Nanobody designs against a Polarella glacialis PDZ domain-containing protein

The target is a PDZ domain-containing protein from Polarella glacialis, and the sequence used may be just one domain of it. The site spans several strands, with neighboring loops and helices, and mixes nonpolar patches with charged side chains.

Target sequence: MGQKCCSQQRSCELEEPAVVVQLESVGTVLLHETIKEDIFTVILDKGVVKKLGVNVDDAPDPRGLTVVEITGGLAEKWNSENPEQKIKVGDIICEVNGESQRAAMLDRCKEDDKLVVRVLRIG

Starting nanobody (VHH, 114 residues): QVQLVESGGGLVQAGGSLRLSCAASGSGFRIQFMGWYRQAPGKQRELVAAINENGQWIYADSVKGRFTLSRDNAKNTVYLQMNSLKPEDTAVYYCNVATRDMYWGQGTQVTVSS

Backbone model:
């Protein structure tokens, strides 16, 4: 009889409404879309100018290849022709010709003459 | 969120033609890029043709003069007209659309028999 007498463990836990996070294999893709705010697409064609003109950081970064220097070449040509979407130091190249893994992106930059490059601006 | 509907693949004899279509639908998005990539067995995926939001086009050298990319902006649809098909064009063709995020179609098989 006495033991159930309202020891006070209540749920004064206030209840925040329990936030049910349903993750895992099903909903992950939807959460992903709220993060990428400043991404743009650069098209580079190695016709007359063959040098890309971009040096990237050697350190692994799961987001992609961080631009550490613009040295001329196609990047400088793009920037002069596209002043509202320039490639800048600190930008992250996150995809080249459909590839998003670092080694594959570097291979596309070396081997392909036509490059569709996705650039993430962290602002 | 964007959904892509691809159509137009199939089996065709060399010298024949196919037209691929990719329609992007959804709400609240700005398309930065639409295009086509392809991947043959044992090979890496390669760019075929694409257009960005500024109207700049690019084609792989192997398809210039044979393939024509066109776009209907009112329908957010890109088309790839493939003429003079060769066995080397056999691949799975993927629509690729970029907004703030990147979306891939499910792939459509194109098989060119000799």
């Amino acid at each position: 009889m006495g033991q159930k007498c309202c020891s006070q463990q209540r749920s004064c836990e206030l209840e925040e409404p329990a936030v049910v996070v349903q993750l895992e294999s099903v909903g992950t893709v939807l959460l992903h879309e709220t993060i990428k705010e400043d991404i743009f697409t650069v098209i580079l064609d190695k016709g007359v100018v063959k040098k890309l003109g971009v040096n990237v950081d050697d350190a692994p970064d799961p987001r992609g290849l961080t631009v550490v220097e613009i040295t001329g070449g196609l990047a400088e040509k793009w920037n002069s022709e596209n002043p509202e979407q320039k490639i800048k130091v600190g930008d992250i190249i996150c995809e080249v010709n459909g590839e998003s893994q670092r080694a594959a992106m570097l291979d596309r930059c070396k081997e392909d003459d036509k490059l569709v490059v996705r650039v993430l601006r962290i602002g | 969120q964007v959904q892509l509907v691809e159509s137009g693949g199939g089996l065709v004899q060399a010298g024949g033609s196919l037209r691929l279509s990719c329609a992007a639908s959804g709400s609240g998005f700005r398309i930065q890029f639409m295009g086509w990539y392809r991947q043959a067995p044992g090979k890496q995926r390669e760019l075929v043709a694409a257009i960005n939001e500024n109207g700049q086009w690019i084609y792989a050298d192997s398809v210039k003069g044979r393939f024509t990319l066109s776009r209907d902006n009112a329908k957010n649809t890109v088309y790839l007209q493939m003429n003079s098909l060769k066995p080397e064009d056999t691949a799975v063709y993927y629509c690729n659309v970029a907004t703030r995020d990147m979306y891939w179609g499910q792939g459509t098989q194109v098989t060119v028999s000799s």

The target's strands contribute I39, T41, I43, D45, E95, K114, V116 and R118, among others. Its loops add N82, Q85, N97, G98, E99 and D113, and its helices add W78, R108 and E111.

All structures and binding effects here come from computation, with nothing measured. Numbering is sequential along each chain and follows no antibody scheme. Every replacement is in the binder and is compared with the baseline, the best design up to that point. The first baseline is the starting nanobody, which has no reliably modelled position on the target.

1. Y59A, in CDR2, gives a predicted loss. It trims an aromatic ring to a methyl group. Neither version settles on the target, so no contact explains the difference.

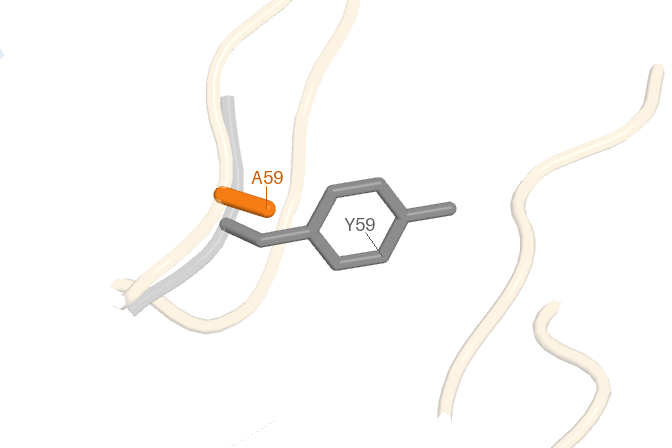
Y59A, with no target residue near enough to draw; close-ups show the old side chain in gray, the new one in orange and target residues in blue. Throughout, dashed lines are the polar contacts of just the one model drawn; a bond that most other predictions lack is treated as absent in the text.

2. Q32W, in CDR1, is computed to be unfavorable. A flexible amide becomes a bulky ring system, and the added nonpolar surface does not produce a dependable complex.

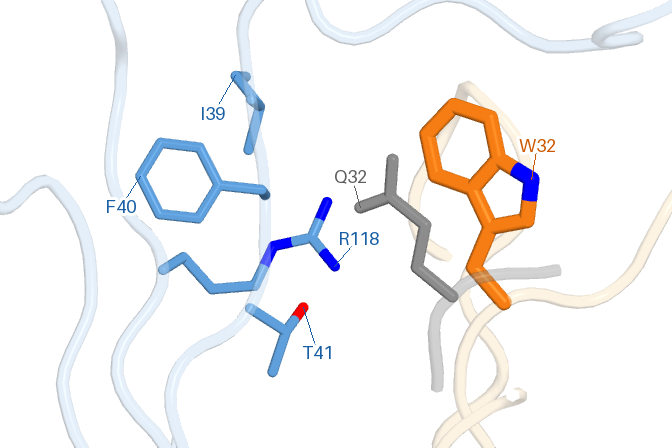
Q32W with target I39, F40, T41 and R118.

3. E53T brings a predicted loss. This CDR2 side chain becomes shorter and gives up its negative charge, but the binder's placement is too uncertain to say which matters.

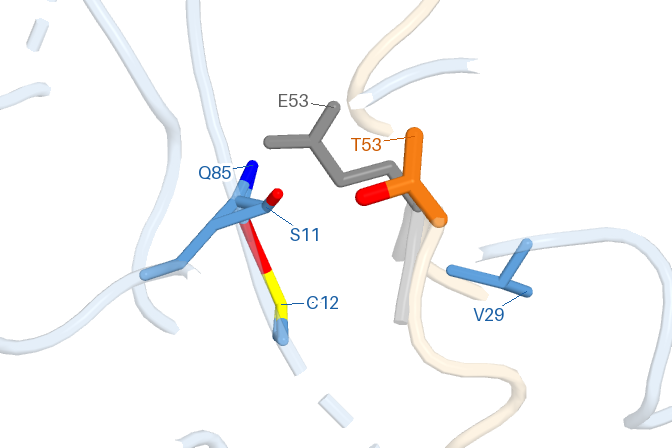
E53T with target S11, C12, V29 and Q85.

4. D101Q, in CDR3, is computed to be unfavorable. A short acid becomes a longer, neutral amide, with no trustworthy contacts before or after.

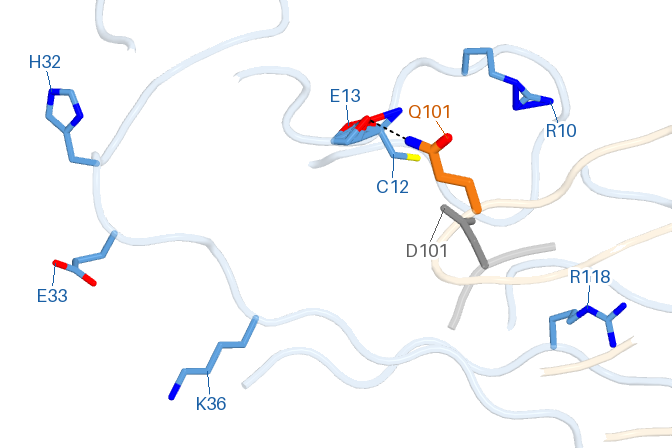
D101Q with target residues including E33, K36 and R118.

5. For N52D, the result is a predicted loss. The CDR2 side chain keeps its shape while trading a hydrogen-bond donor for a negative charge. Docking remains unresolved, leaving the cause open.

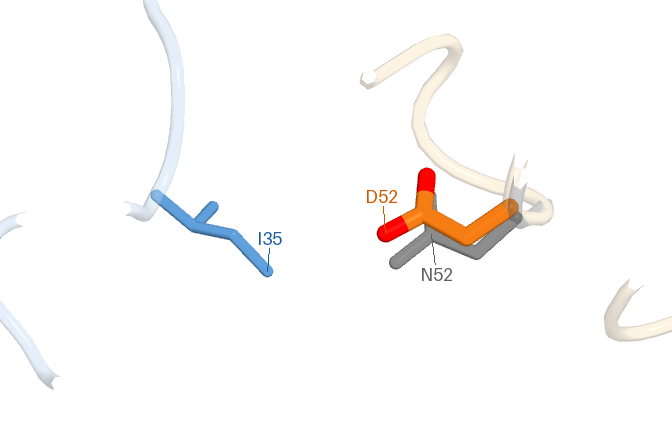
N52D with target I35.

6. R100N leaves predicted binding about the same. Removing this long, positive CDR3 side chain does not settle the pose, and the baseline keeps its arginine.

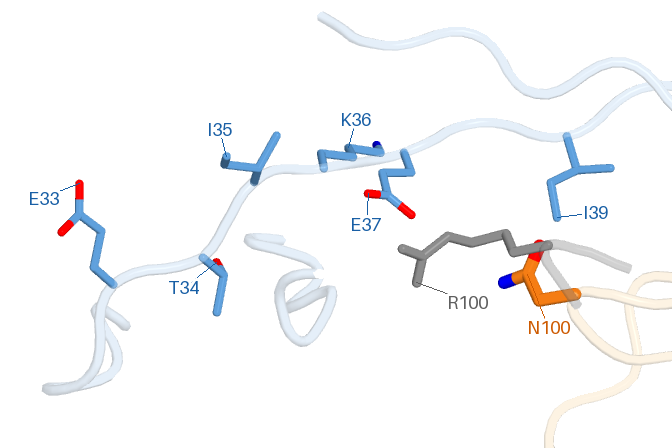
R100N with target E33 through E37, and I39.

7. F33W is computed to be unfavorable. It enlarges an aromatic side chain in CDR1, and the models again offer no firm interface to interpret.

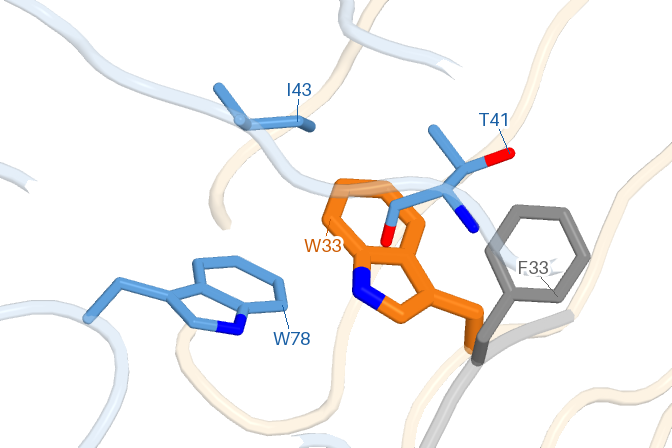
F33W with target T41, I43 and W78.

8. M102Y, in CDR3, yields a predicted loss. A rigid ring replaces a flexible chain without anchoring the binder, so the starting sequence remains the baseline.

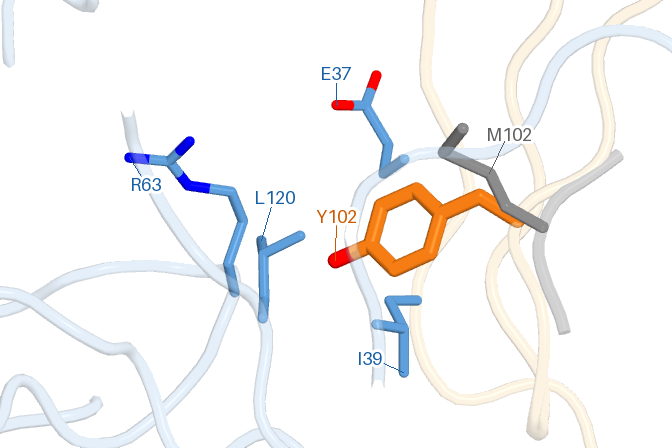
M102Y with target E37, I39, R63 and L120.

9. Q32M is computed to be unfavorable. Like tryptophan, methionine removes the amide at this CDR1 position. That may indicate a preference for polarity, although there are no reliable contacts to support it.

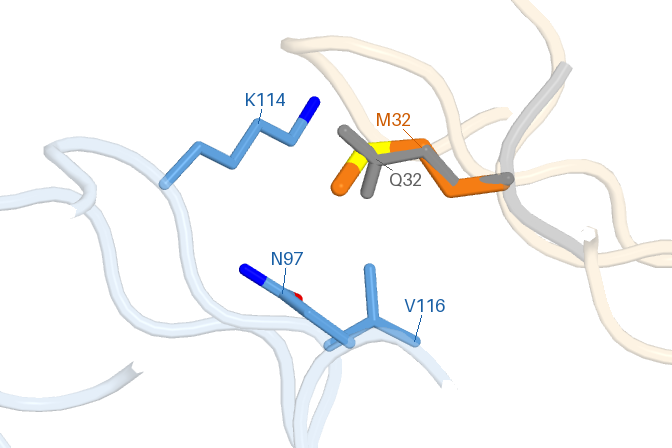
Q32M with target N97, K114 and V116.

10. A98G, in CDR3, gives a predicted gain and becomes the baseline. The binder now adopts a credible pose, in which its glycine just grazes target R118. So light a contact is unlikely to supply the gain itself. Removing the methyl group more plausibly makes room, or lets the loop take a shape that suits the target.

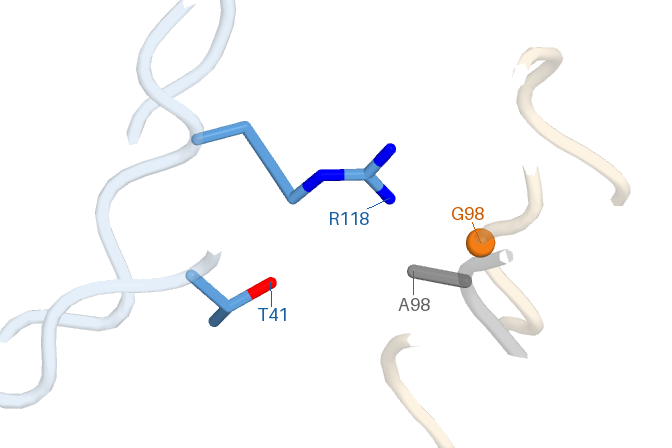
A98G with target T41 and R118.

11. G98L produces a large predicted loss. The light touch on target R118 disappears along with any dependable pose. Glycine outperforms both alanine and leucine, which suggests that this CDR3 position needs space or backbone freedom.

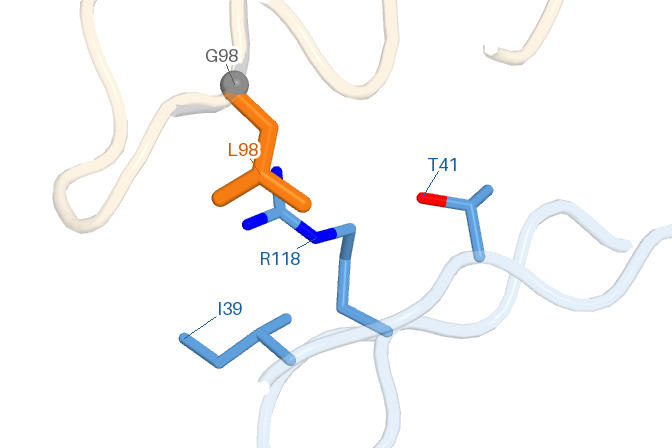
G98L with target I39, T41 and R118.

12. M102S is computed to be strongly favorable and joins A98G in the baseline. Methionine at this CDR3 position lies against target E95, whereas serine forms a hydrogen bond with it. A small hydroxyl is probably a better partner for the carboxylate than a long nonpolar chain. The gain comes even though binder Q32 loses its hydrogen bond to the backbone of target I39.

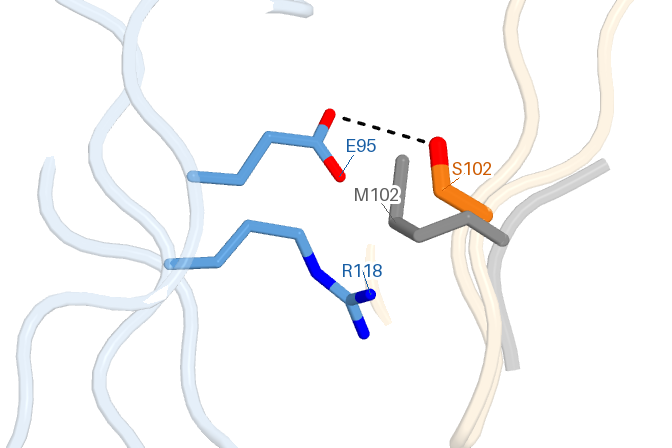
M102S with target E95 and R118.

13. I58T, in CDR2, causes a large predicted loss. Isoleucine rests against target I43, D45 and K114, while the threonine version has no reliable pose. Threonine keeps the branching but is smaller and polar, so it probably covers I43 and the hydrocarbon stem of K114 less well.

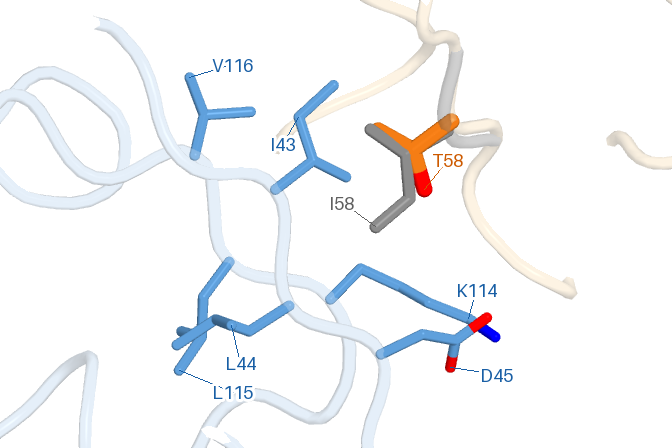
I58T with target I43, D45, K114 and V116.

14. G98L, now made on the baseline carrying S102, is computed to be strongly unfavorable. Leucine presses against target R118, which glycine only brushes, and the pose shifts. Binder F33 moves from target R118 to V116, and two hydrogen bonds go: binder Y37 to the backbone of target G98, and binder Q44 to target R108. New ones form from binder Q32 and R45 to the backbones of target I39 and G98, respectively, without making up for the change. The leucine appears to displace the binder from a better fit.

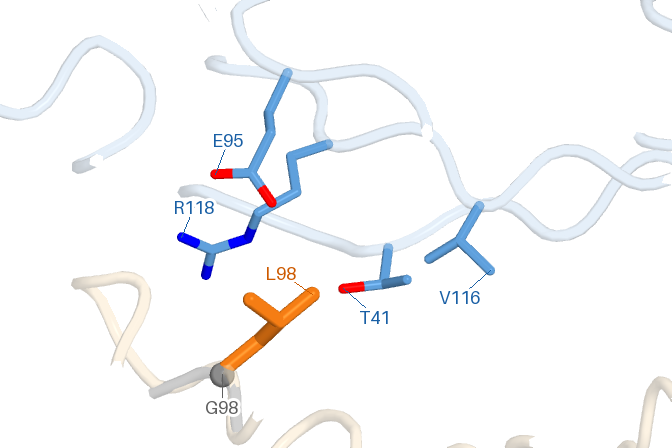
G98L with target T41, E95, V116 and R118.

15. With N54H, in CDR2, comes a large predicted loss. Both asparagine and histidine hydrogen-bond to target Q85, and binder R45 even gains a bond to the backbone of target G98. The contacts do not explain this result.

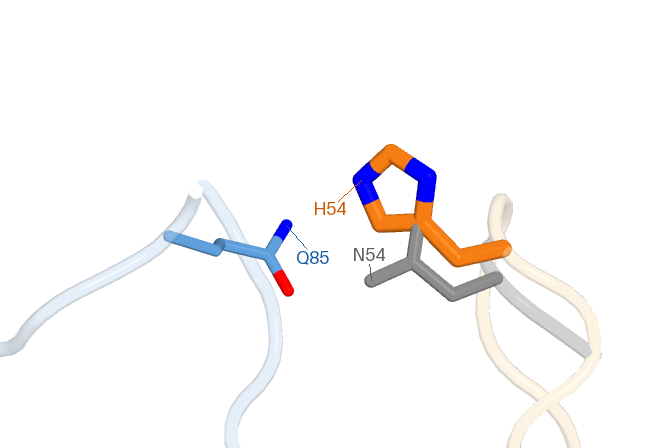
N54H with target Q85.

16. D101S is computed to be unfavorable. The CDR3 aspartate lies at the edge of contact with target R118, and serine brushes R118, C6 and S7. Binder Q32 gains hydrogen bonds to target R118 and the I39 backbone. Since serine and glutamine both fare worse than aspartate, its negative charge may help near the arginine, though no salt bridge is modelled.

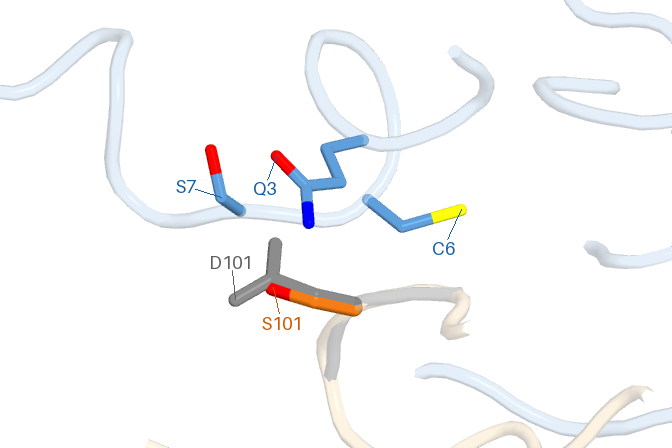
D101S with target Q3, C6 and S7.

17. S102Q leads to a large predicted loss. Glutamine keeps the hydrogen bond to target E95 and adds packing against it, but the pose shifts. Binder Y37 loses its bond to the backbone of target G98, while binder Q32 bonds to target R118 and binder F33 reaches target V116. Reaching E95 is evidently not enough. The results for methionine, tyrosine and glutamine all fit the inference that this position needs a short side chain.

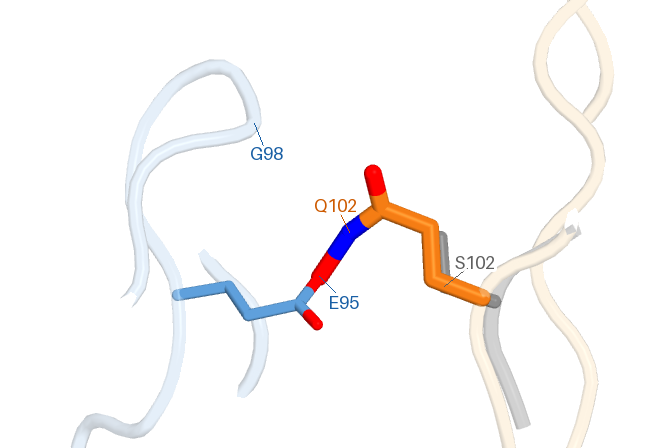
S102Q with target E95 and G98.

18. I58F is computed to be strongly unfavorable. Isoleucine's packing on target I43, D45 and K114 gives way to an uncertain pose. With a smaller polar residue and a larger aromatic one both losing, this CDR2 position seems to need the right shape as well as nonpolar character.

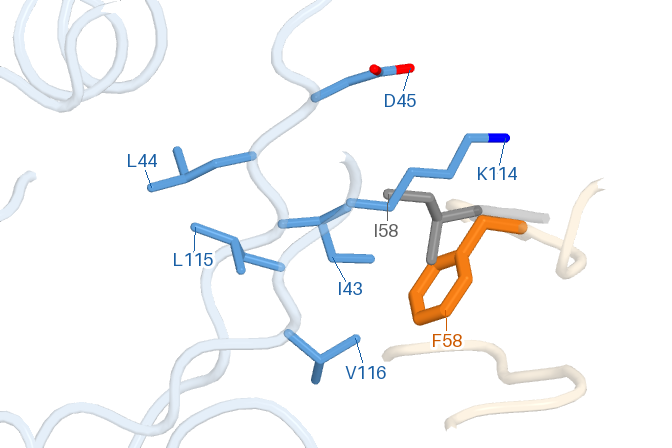
I58F with target I43, D45, K114 and V116.

19. F33A gives a predicted gain and is carried forward. Phenylalanine in CDR1 touches target T41 and R118, and alanine keeps only T41. Binder L47 gains packing on target N97, while binder Y37 loses its hydrogen bond to the backbone of target G98. Removing the ring may let the framework sit more comfortably, a reading consistent with the earlier loss for the larger tryptophan.

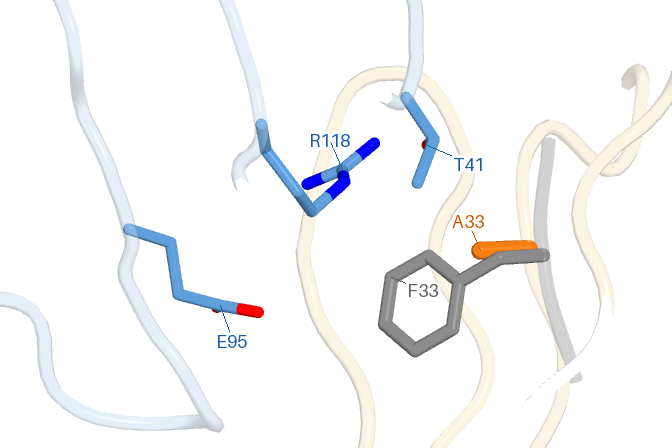
F33A with target T41, E95 and R118.

The best design overall is design 19, F33A+A98G+M102S. It shows a large predicted gain over the starting nanobody and has a confidently modelled interface.

Final sequence: QVQLVESGGGLVQAGGSLRLSCAASGSGFRIQAMGWYRQAPGKQRELVAAINENGQWIYADSVKGRFTLSRDNAKNTVYLQMNSLKPEDTAVYYCNVGTRDSYWGQGTQVTVSS

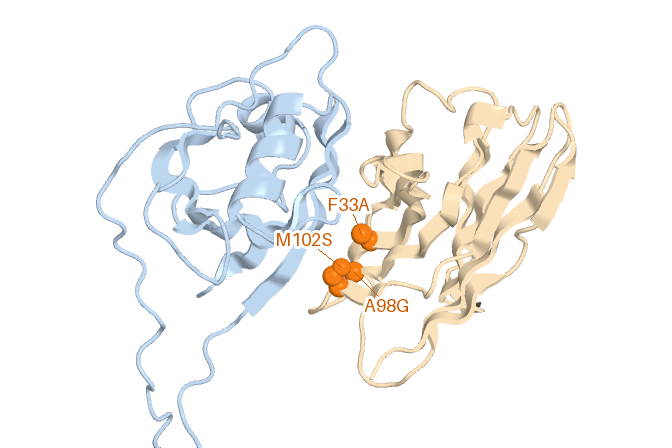
The final complex, with the target in pale blue, the binder in pale orange and side chains that differ from the start as orange spheres.

The predictions favor small residues where CDR1 and CDR3 meet the target's strands: alanine at binder position 33 against target T41, glycine at 98 near target R118, and serine at 102 to hydrogen-bond with target E95. Aspartate is preferred at binder position 101. In CDR2, they favor isoleucine at 58 over target I43, D45 and K114, and asparagine at 54 facing target Q85.

Other residues help carry the modelled interface. Binder N52 bonds to the backbone of target T41, E53 bonds to target Q85, and Q56 lies on target W78 while bonding to N82. The backbones of binder Q32 and T99 bond to target T41 and R118, respectively. The framework contacts are untested by replacement. Binder Y37, L47 and W104 together cover target N97, G98, K114 and V116, and binder Q44 bonds to target R108. Binder R45 and D61 form salt bridges with target E99 and K114, although binder D61 and K64 also sit near like charges on target D113 and K114.

The predictions argue against bulk at binder positions 33, 98 and 102, threonine or phenylalanine at 58, histidine at 54, and removing the charge at 101. They also discourage choosing a replacement for its extra contacts alone, since all three computed gains on this target come from making a side chain smaller.